Interviewer: The target is a thioredoxin family protein: MTTLKAHYDNGLTLEQYLDHMKVNKDEMLAIYNAFQVPDDARLQEIKDKNLKAIVITEDWCGDAMVNIPVLMHIAEAARIDLRFSLRDDNLELMDQYLTNGTARSIPIFVFLDDTDHQYAVWGPRAQVVQDYVTEVRQGLPSKDAPDFEEKQKEVHHTIHEKYKNTPEFWDEIYNSIVERLIHL

The starting design is a 72-residue minibinder: MSRRSLSSDELERFLRAAEEGPDDFYDFVQEFGRENRDDLSPEEFAFYEEFFMDMYEDYELEHGRRRRHHHQ

The predicted pose of the binder on its target:
């Protein structure tokens, strides 16, 4: 049985994850560069907890593209050390954090305290973002429709553009993560 | 945007795997990636990985209501 400490120690550094990325890298970094961390007293409270985190992710995931840059800012401000675990290379870890007990949804942020025990888990989406995705995806035709795949491509593009161009979503993601870290 | 489309066979394999459960669905997604890795650009590969994950999540949301009555 691999411990959370071992999963963290085996994870990629941020530099290694960035070097691994084949898609969404520039977009993720653009969000990172555009997001402005608010002046927020809760960040000092989180810093005092001495946290580290495992980020379960894959570069192809749009939620990872938008959530990770916000996490990077929180981590810099609150001194949270991050390590990145690719979902498809780490299924033992991934399967401890299934969404609704079944889905290998990403990204998942597993925060550890200074004794290397689970402190908190966040992901894959802030509720406001989930509500948006649910609403947009409800308009998709059935799998039997002749335009099924083309409508999926359109929705995929729409959601990715929304993520890249909506600072209000970044603020909601920020607040969602910070609230998770202080309400324990 | 990806120019490749799923064949009818690929779509049918996906839907059958999703009906059988999460392990079978995940096995399908991994096999699809293996079979098509050399034929797909990084952008096409990324689109289909997310496409299958999103469809599975939609599928589980729709069918998870039935399963919850069984377990709780």
């Amino acid at each position: 049985m691999t411990t959370l400490k071992a999963h963290y120690d085996n994870g990629l550094t941020l530099e290694q994850y960035l070097d691994h990325m084949k898609v969404n890298k520039d977009e993720m970094l653009a969000i990172y560069n555009a997001f402005q961390v608010p002046d927020d007293a809760r960040l000092q409270e989180i810093k005092d907890k001495n946290l580290k985190a495992i980020v379960i992710t894959e570069d192809w995931c749009g939620d990872a593209m938008v959530n990770i840059p916000v996490l990077m800012h929180i981590a810099e401000a609150a001194r949270i050390d991050l390590r990145f675990s690719l979902r498809d290379d780490n299924l033992e870890l991934m399967d401890q954090y299934l969404t609704n007990g079944t889905a290998r949804s990403i990204p998942i942020f597993v925060f550890l305290d200074d004794t290397d025990h689970q402190y908190a888990v966040w992901g894959p989406r802030a509720q406001v973002v989930q509500d948006y995705v649910t609403e947009v995806r409800q308009g998709l035709p059935s799998k039997d429709a002749p335009d099924f795949e083309e409508k999926q491509k359109e929705v995929h593009h729409t959601i990715h553009e929304k993520y890249k161009n909506t600072p209000e979503f970044w603020d909601e993601i920020y607040n969602s993560i910070v609230e998770r870290l202080i309400h324990l | 945007m990806s120019r490749r489309s799923l064949s009818s066979d690929e779509l049918e394999r996906f839907l059958r795997a999703a009906e059988e459960g999460p392990d079978d669905f995940y096995d399908f997604v991994q096999e699809f990636g293996r079979e098509n890795r050399d034929d797909l650009s990084p952008e096409e590969f990324a689109f289909y990985e997310e496409f299958f994950m999103d469809m599975y999540e939609d599928y589980e949301l729709e069918h998870g209501r039935r399963r919850r009555h069984h377990h709780q």

Where do they meet?

Designer: The binder's third helix lies across the target's Trp60 loop and a helical region bearing Arg137, Phe148 and His156, while its second helix reaches target Arg104. Every structure and ranking here is a computational prediction, not a measurement.

Interviewer: How does the binder fare with Leu6Tyr/Glu50His/Met53Gln?

Designer: Leu6 touches target Glu149, Glu50 and Met53 rest against target Trp60, and Glu50 hydrogen-bonds to target Gly62, His156 and His160. The variant ranks far lower than the start. It has no reliable placement, perhaps because Glu50's network is disrupted.

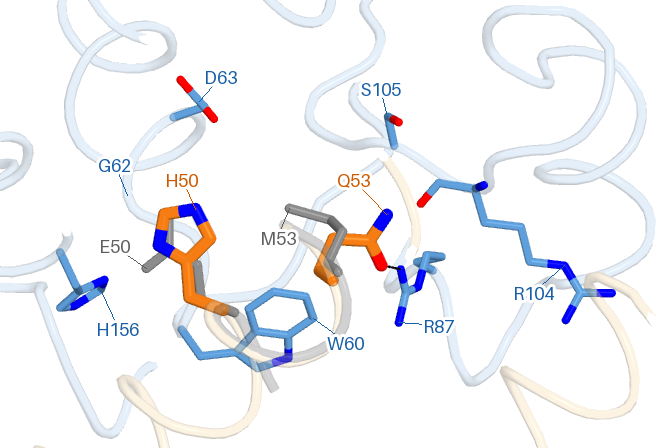
Glu50His/Met53Gln near target Trp60 and His156, with old side chains gray, new ones orange and target residues blue. Only one of the repeated predictions is pictured each time, with dashes for its possible hydrogen bonds; the text follows the consensus of the predictions, so the two can differ.

Interviewer: What about Pro22Met/Pro42Asp?

Designer: Pro22, in the second helix, grazes target Thr102; Pro42, in the third, brushes target Lys22 and Val23. This ranks higher and becomes the running best. Met22 settles against target Leu98 and Arg104, and Asp42 against target Lys22. Methionine's flexible, nonpolar reach plausibly helps, though either change could be responsible.

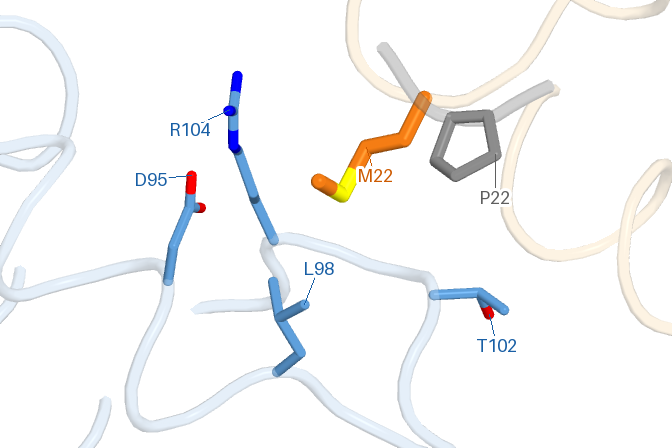
Pro22Met near target Leu98, Thr102 and Arg104.

Interviewer: And adding Phe51Leu/Asp54Lys?

Designer: On the third helix, Phe51 contacts target Phe148 and Gln152, and Asp54 forms a salt bridge with target Arg137. The ranking is far lower. The binder shifts, Leu51 misses target Phe148, and Lys54 pairs with target Asp63 but approaches the target's positive Arg125. Losing both aromatic packing and the original bridge probably hurts.

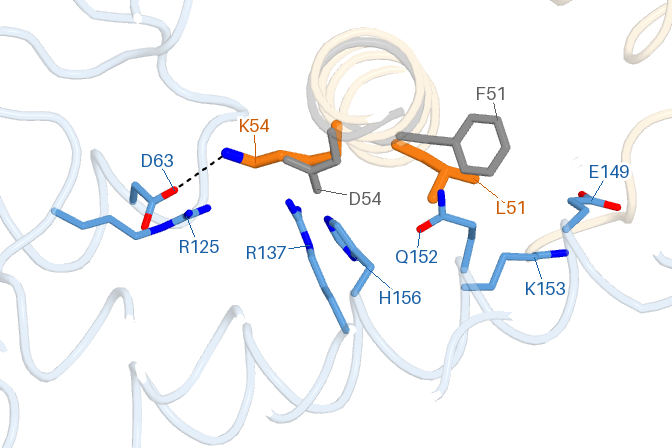
Phe51Leu/Asp54Lys near target Asp63, Arg137 and Gln152.

Interviewer: What does Arg37Asn/Glu43Gln/Glu60Gln do?

Designer: Arg37 sits near the target's like-charged Lys22, Glu43 skims target Val23, and Glu60 touches target Thr102. Neutralizing all three ranks far lower. No dependable pose emerges, and these modest contacts don't explain why.

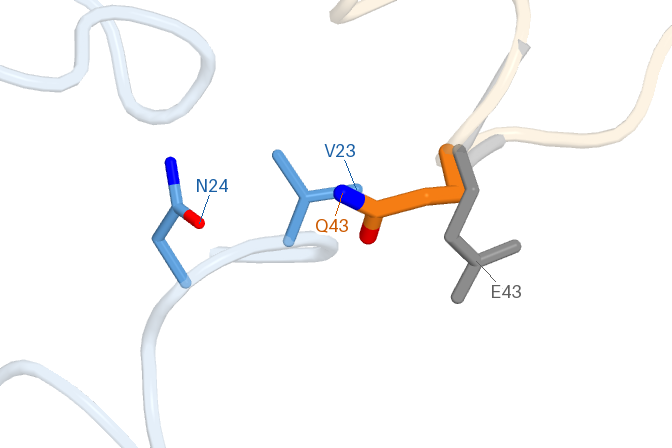
Glu43Gln beside target Val23 and Asn24.

Interviewer: How about Met22Phe/Glu49Thr/Asp54Glu?

Designer: Met22 meets target Leu98 and Arg104, Glu49 lies on target Trp60, and Asp54 pairs with target Arg137. This comes out much lower. In a shifted pose, Phe22 moves to target Asp88 and Leu91, Thr49 keeps the tryptophan contact, and Glu54 hydrogen-bonds to target Gln152 instead. Keeping the charge at 54 apparently doesn't guarantee its salt bridge.

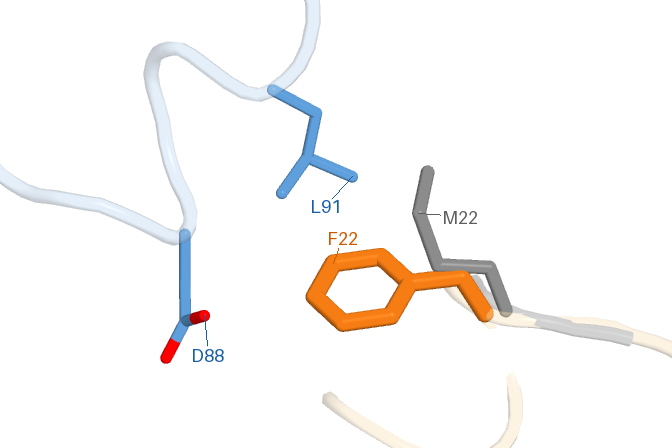
Met22Phe near target Asp88 and Leu91, with the old binder laid onto the new pose.

Interviewer: And Leu6Thr/Tyr26Glu/Phe47Pro?

Designer: Leu6 makes a backbone hydrogen bond with target Glu149, Tyr26 bonds to target Arg104's backbone, and Phe47 leans on target Lys153 and His156. The variant ranks far lower, without a trustworthy pose. Proline may distort the third helix as well as removing an aromatic contact.

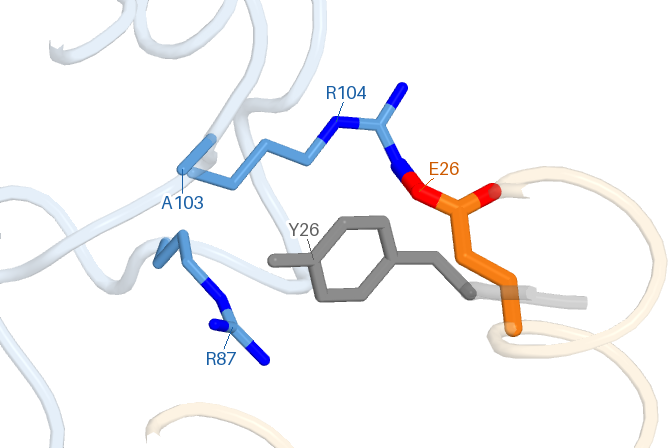
Tyr26Glu near target Arg87, Ala103 and Arg104.

Interviewer: What happens with Leu15Ile/Tyr26Lys?

Designer: Leu15, in the first helix, touches target Lys143, and Tyr26 lies against target Arg104. The pair ranks much lower. Ile15 has no steady contact, and Lys26 reaches target Asp88 and Asp89. Its charge may pull the binder out of position, since Met22 also leaves target Leu98.

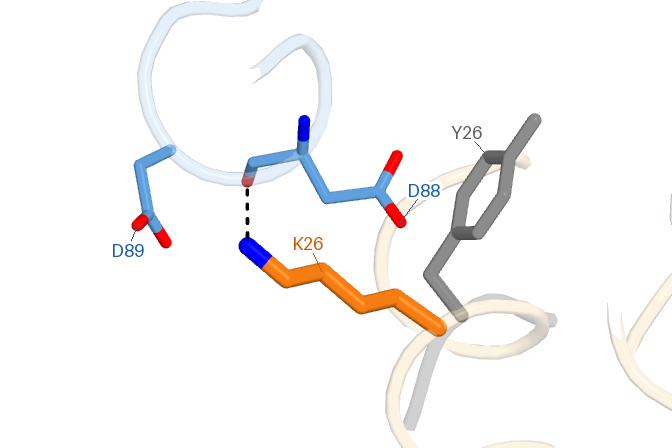
Tyr26Lys near target Asp88 and Asp89, with the old binder laid onto the new pose.

Interviewer: And Gln30Ser/Phe47Asp?

Designer: Gln30 only brushes target Asp88 and Leu91, while Phe47 covers target Lys153 and His156. This ranks far lower, and its placement is uncertain. A small, charged aspartate probably cannot replace the ring's broad packing surface.

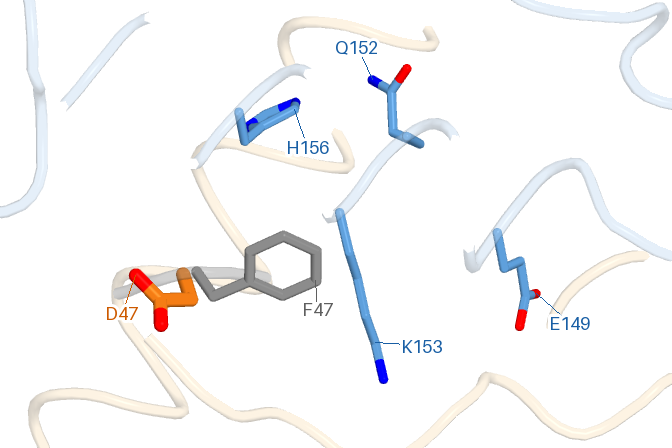
Phe47Asp near target Lys153 and His156.

Interviewer: Where does Leu6Phe/Asp42Met/Glu50Leu land?

Designer: Leu6 bonds to target Glu149, Asp42 touches target Lys22, and Glu50 links target Gly62, His156 and His160. It lands far lower, with no convincing pose. Leucine's side chain cannot make Glu50's hydrogen bonds, a likely contributor.

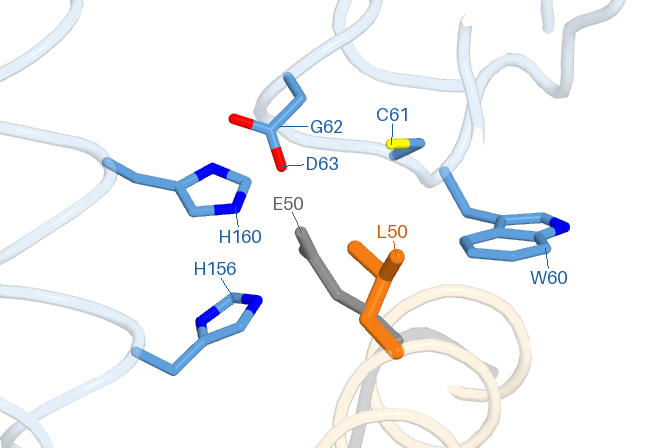
Glu50Leu near target Gly62, His156 and His160, with the variant laid onto the earlier pose.

Interviewer: What about Ser5Asp/Ala46Arg?

Designer: Ser5, in the opening loop, grazes target Glu149, and Ala46 nestles against target Val23 and Trp60. The result is a far lower rank. Yet Asp5 gains a salt bridge with target Lys153, and Arg46 hydrogen-bonds to target Asn24 and His160. Crowding at 46, repulsion between Asp5 and target Glu149, or Asp42's lost contact may outweigh those gains.

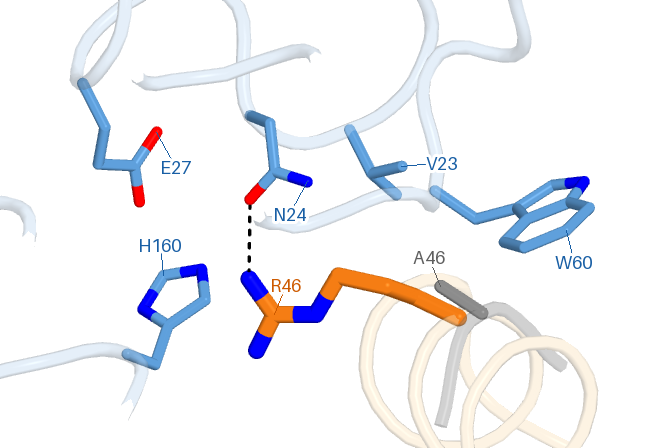
Ala46Arg near target Val23, Asn24, Trp60 and His160.

Interviewer: And Arg37Tyr/Glu49Ala?

Designer: Both old residues face like charges, Arg37 near target Lys22 and Glu49 near target Asp88; Glu49 also touches target Trp60. The variant ranks far lower and cannot be placed reliably. Alanine may sacrifice too much packing for the repulsion it relieves.

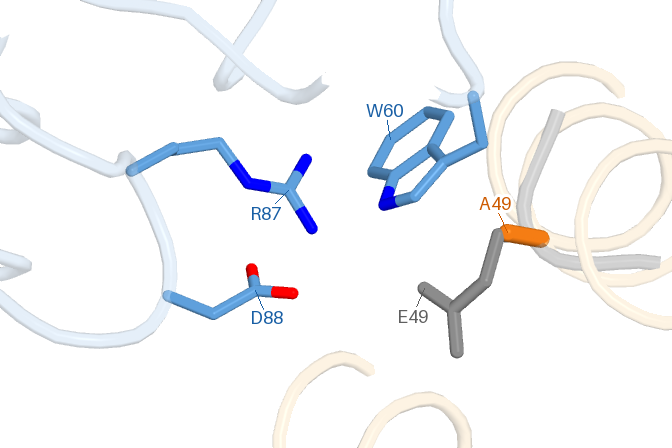
Glu49Ala near target Trp60 and Asp88.

Interviewer: How does Leu6Phe/Glu50Lys compare?

Designer: Leu6 has its backbone bond to target Glu149, and Glu50 holds its network despite the target's acidic Asp63 nearby. This ranks much lower, with no credible pose. Lysine might complement that aspartate but cannot accept hydrogen bonds as glutamate does. Leu6Phe may share the blame.

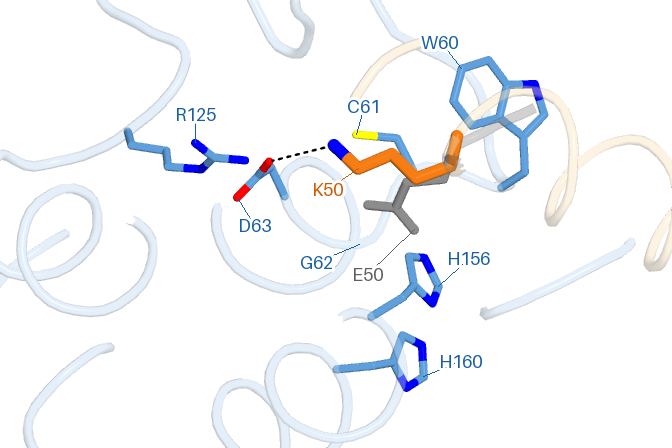
Glu50Lys near target Asp63, His156 and His160.

Interviewer: What about Glu50Gln/Tyr56Val?

Designer: Glu50 has that same network, while Tyr56 lightly contacts target Thr102 and Ala103. This ranks lower, though less severely than the other Glu50 variants. Gln50 keeps the bond to target Gly62 but loses both histidine bonds, and Val56 remains peripheral. Glutamine seems only a partial substitute.

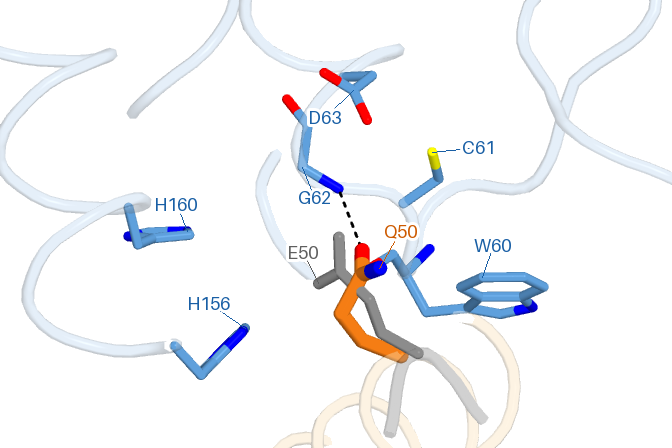
Glu50Gln near target Gly62, His156 and His160.

Interviewer: And Ala46Arg/Tyr56Arg/Glu60Met?

Designer: Ala46 fits against target Val23 and Trp60, while Tyr56 and Glu60 lie by target Thr102. The ranking is far lower, and the pose is unresolved. Both variants containing Arg46 fare poorly, suggesting limited room there, although neither isolates it.

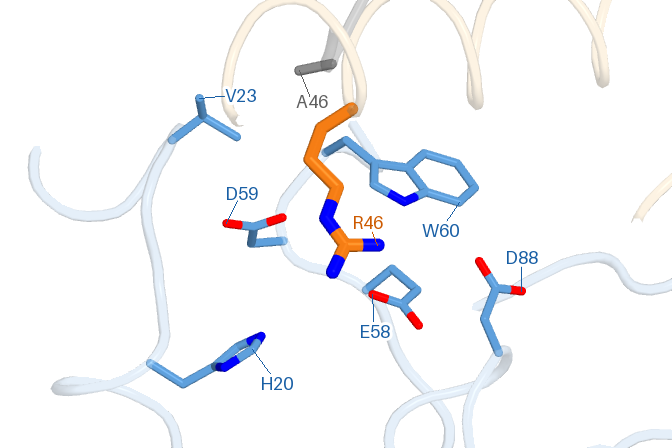
Ala46Arg near target Val23 and Trp60, with the variant laid onto the earlier pose.

Interviewer: What happens with Ser5Arg/Tyr26His/Glu49Arg?

Designer: Ser5 skims target Glu149, Tyr26 bonds to target Arg104, and Glu49 sits by target Trp60 and Asp88. This ranks higher and becomes the running best. Arg5 rests against target Glu149, and His26 against target Asp88 and Leu91. Arg49 keeps the tryptophan contact while turning repulsion into a salt bridge with target Asp88, a plausible benefit, though the changes came together. Met22 also gains a backbone bond with target Arg104, and Met53 reaches target Ile106.

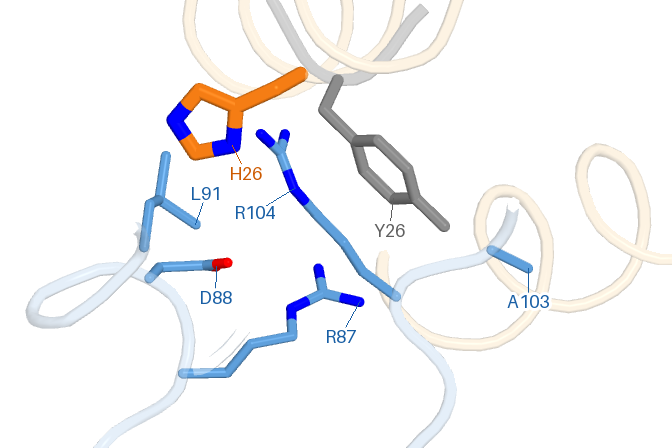
Tyr26His near target Asp88, Leu91 and Arg104.

Interviewer: From there, what does Arg5Lys/Met22Asp/His26Tyr do?

Designer: Arg5 touches target Glu149, Met22 target Leu98 and Arg104, and His26 target Asp88 and Leu91. The variant ranks far lower. Tyr26 regains target Arg104, but Lys5 and Asp22 scarcely make contact, and binder Asp23 loses its salt bridge to that arginine. Losing methionine's packing is a likely cause.

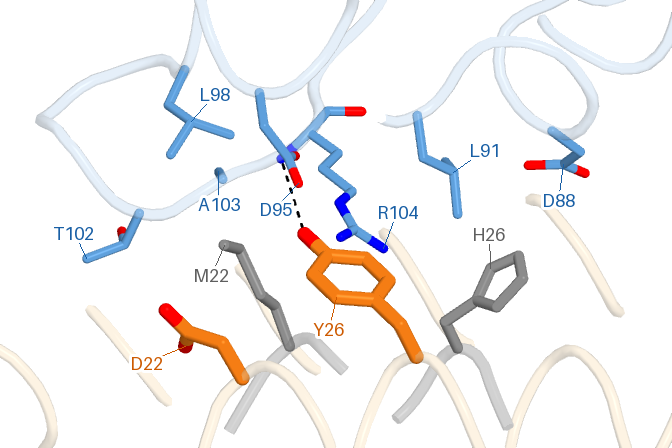
Met22Asp/His26Tyr near target Leu91, Leu98 and Arg104.

Interviewer: Which design is best overall?

Designer: The one carrying Ser5Arg/Pro22Met/Tyr26His/Pro42Asp/Glu49Arg, which ranks far higher than the start and has a confidently predicted interface: MSRRRLSSDELERFLRAAEEGMDDFHDFVQEFGRENRDDLSDEEFAFYREFFMDMYEDYELEHGRRRRHHHQ

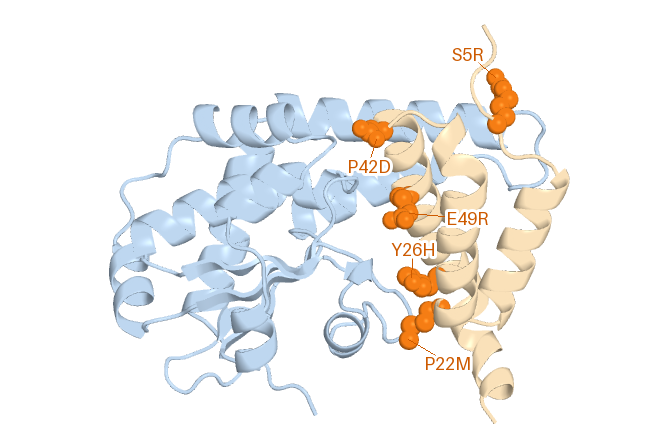
The final complex, with the target pale blue, the binder pale orange and side chains that differ from the start as orange spheres.

Interviewer: So what does this target want from a binder?

Designer: The predictions favor an intact third helix, with Glu50 hydrogen-bonding to target Gly62, His156 and His160, and Asp54 and Asp58 facing target Arg137. They favor aromatic rings at binder positions 47 and 51, a small residue at 46, and a long, positive side chain at 49 spanning target Trp60 and Asp88. On the second helix, they favor methionine at 22 against target Leu98 and Arg104, accompanied by histidine at 26.

Because every variant combines changes, these preferences are inferences. With that caution, the predictions argue against replacing Glu50, putting proline or aspartate at 47, adding bulk at 46, reversing the charge at 54, or placing aspartate at 22 or glutamate or lysine at 26.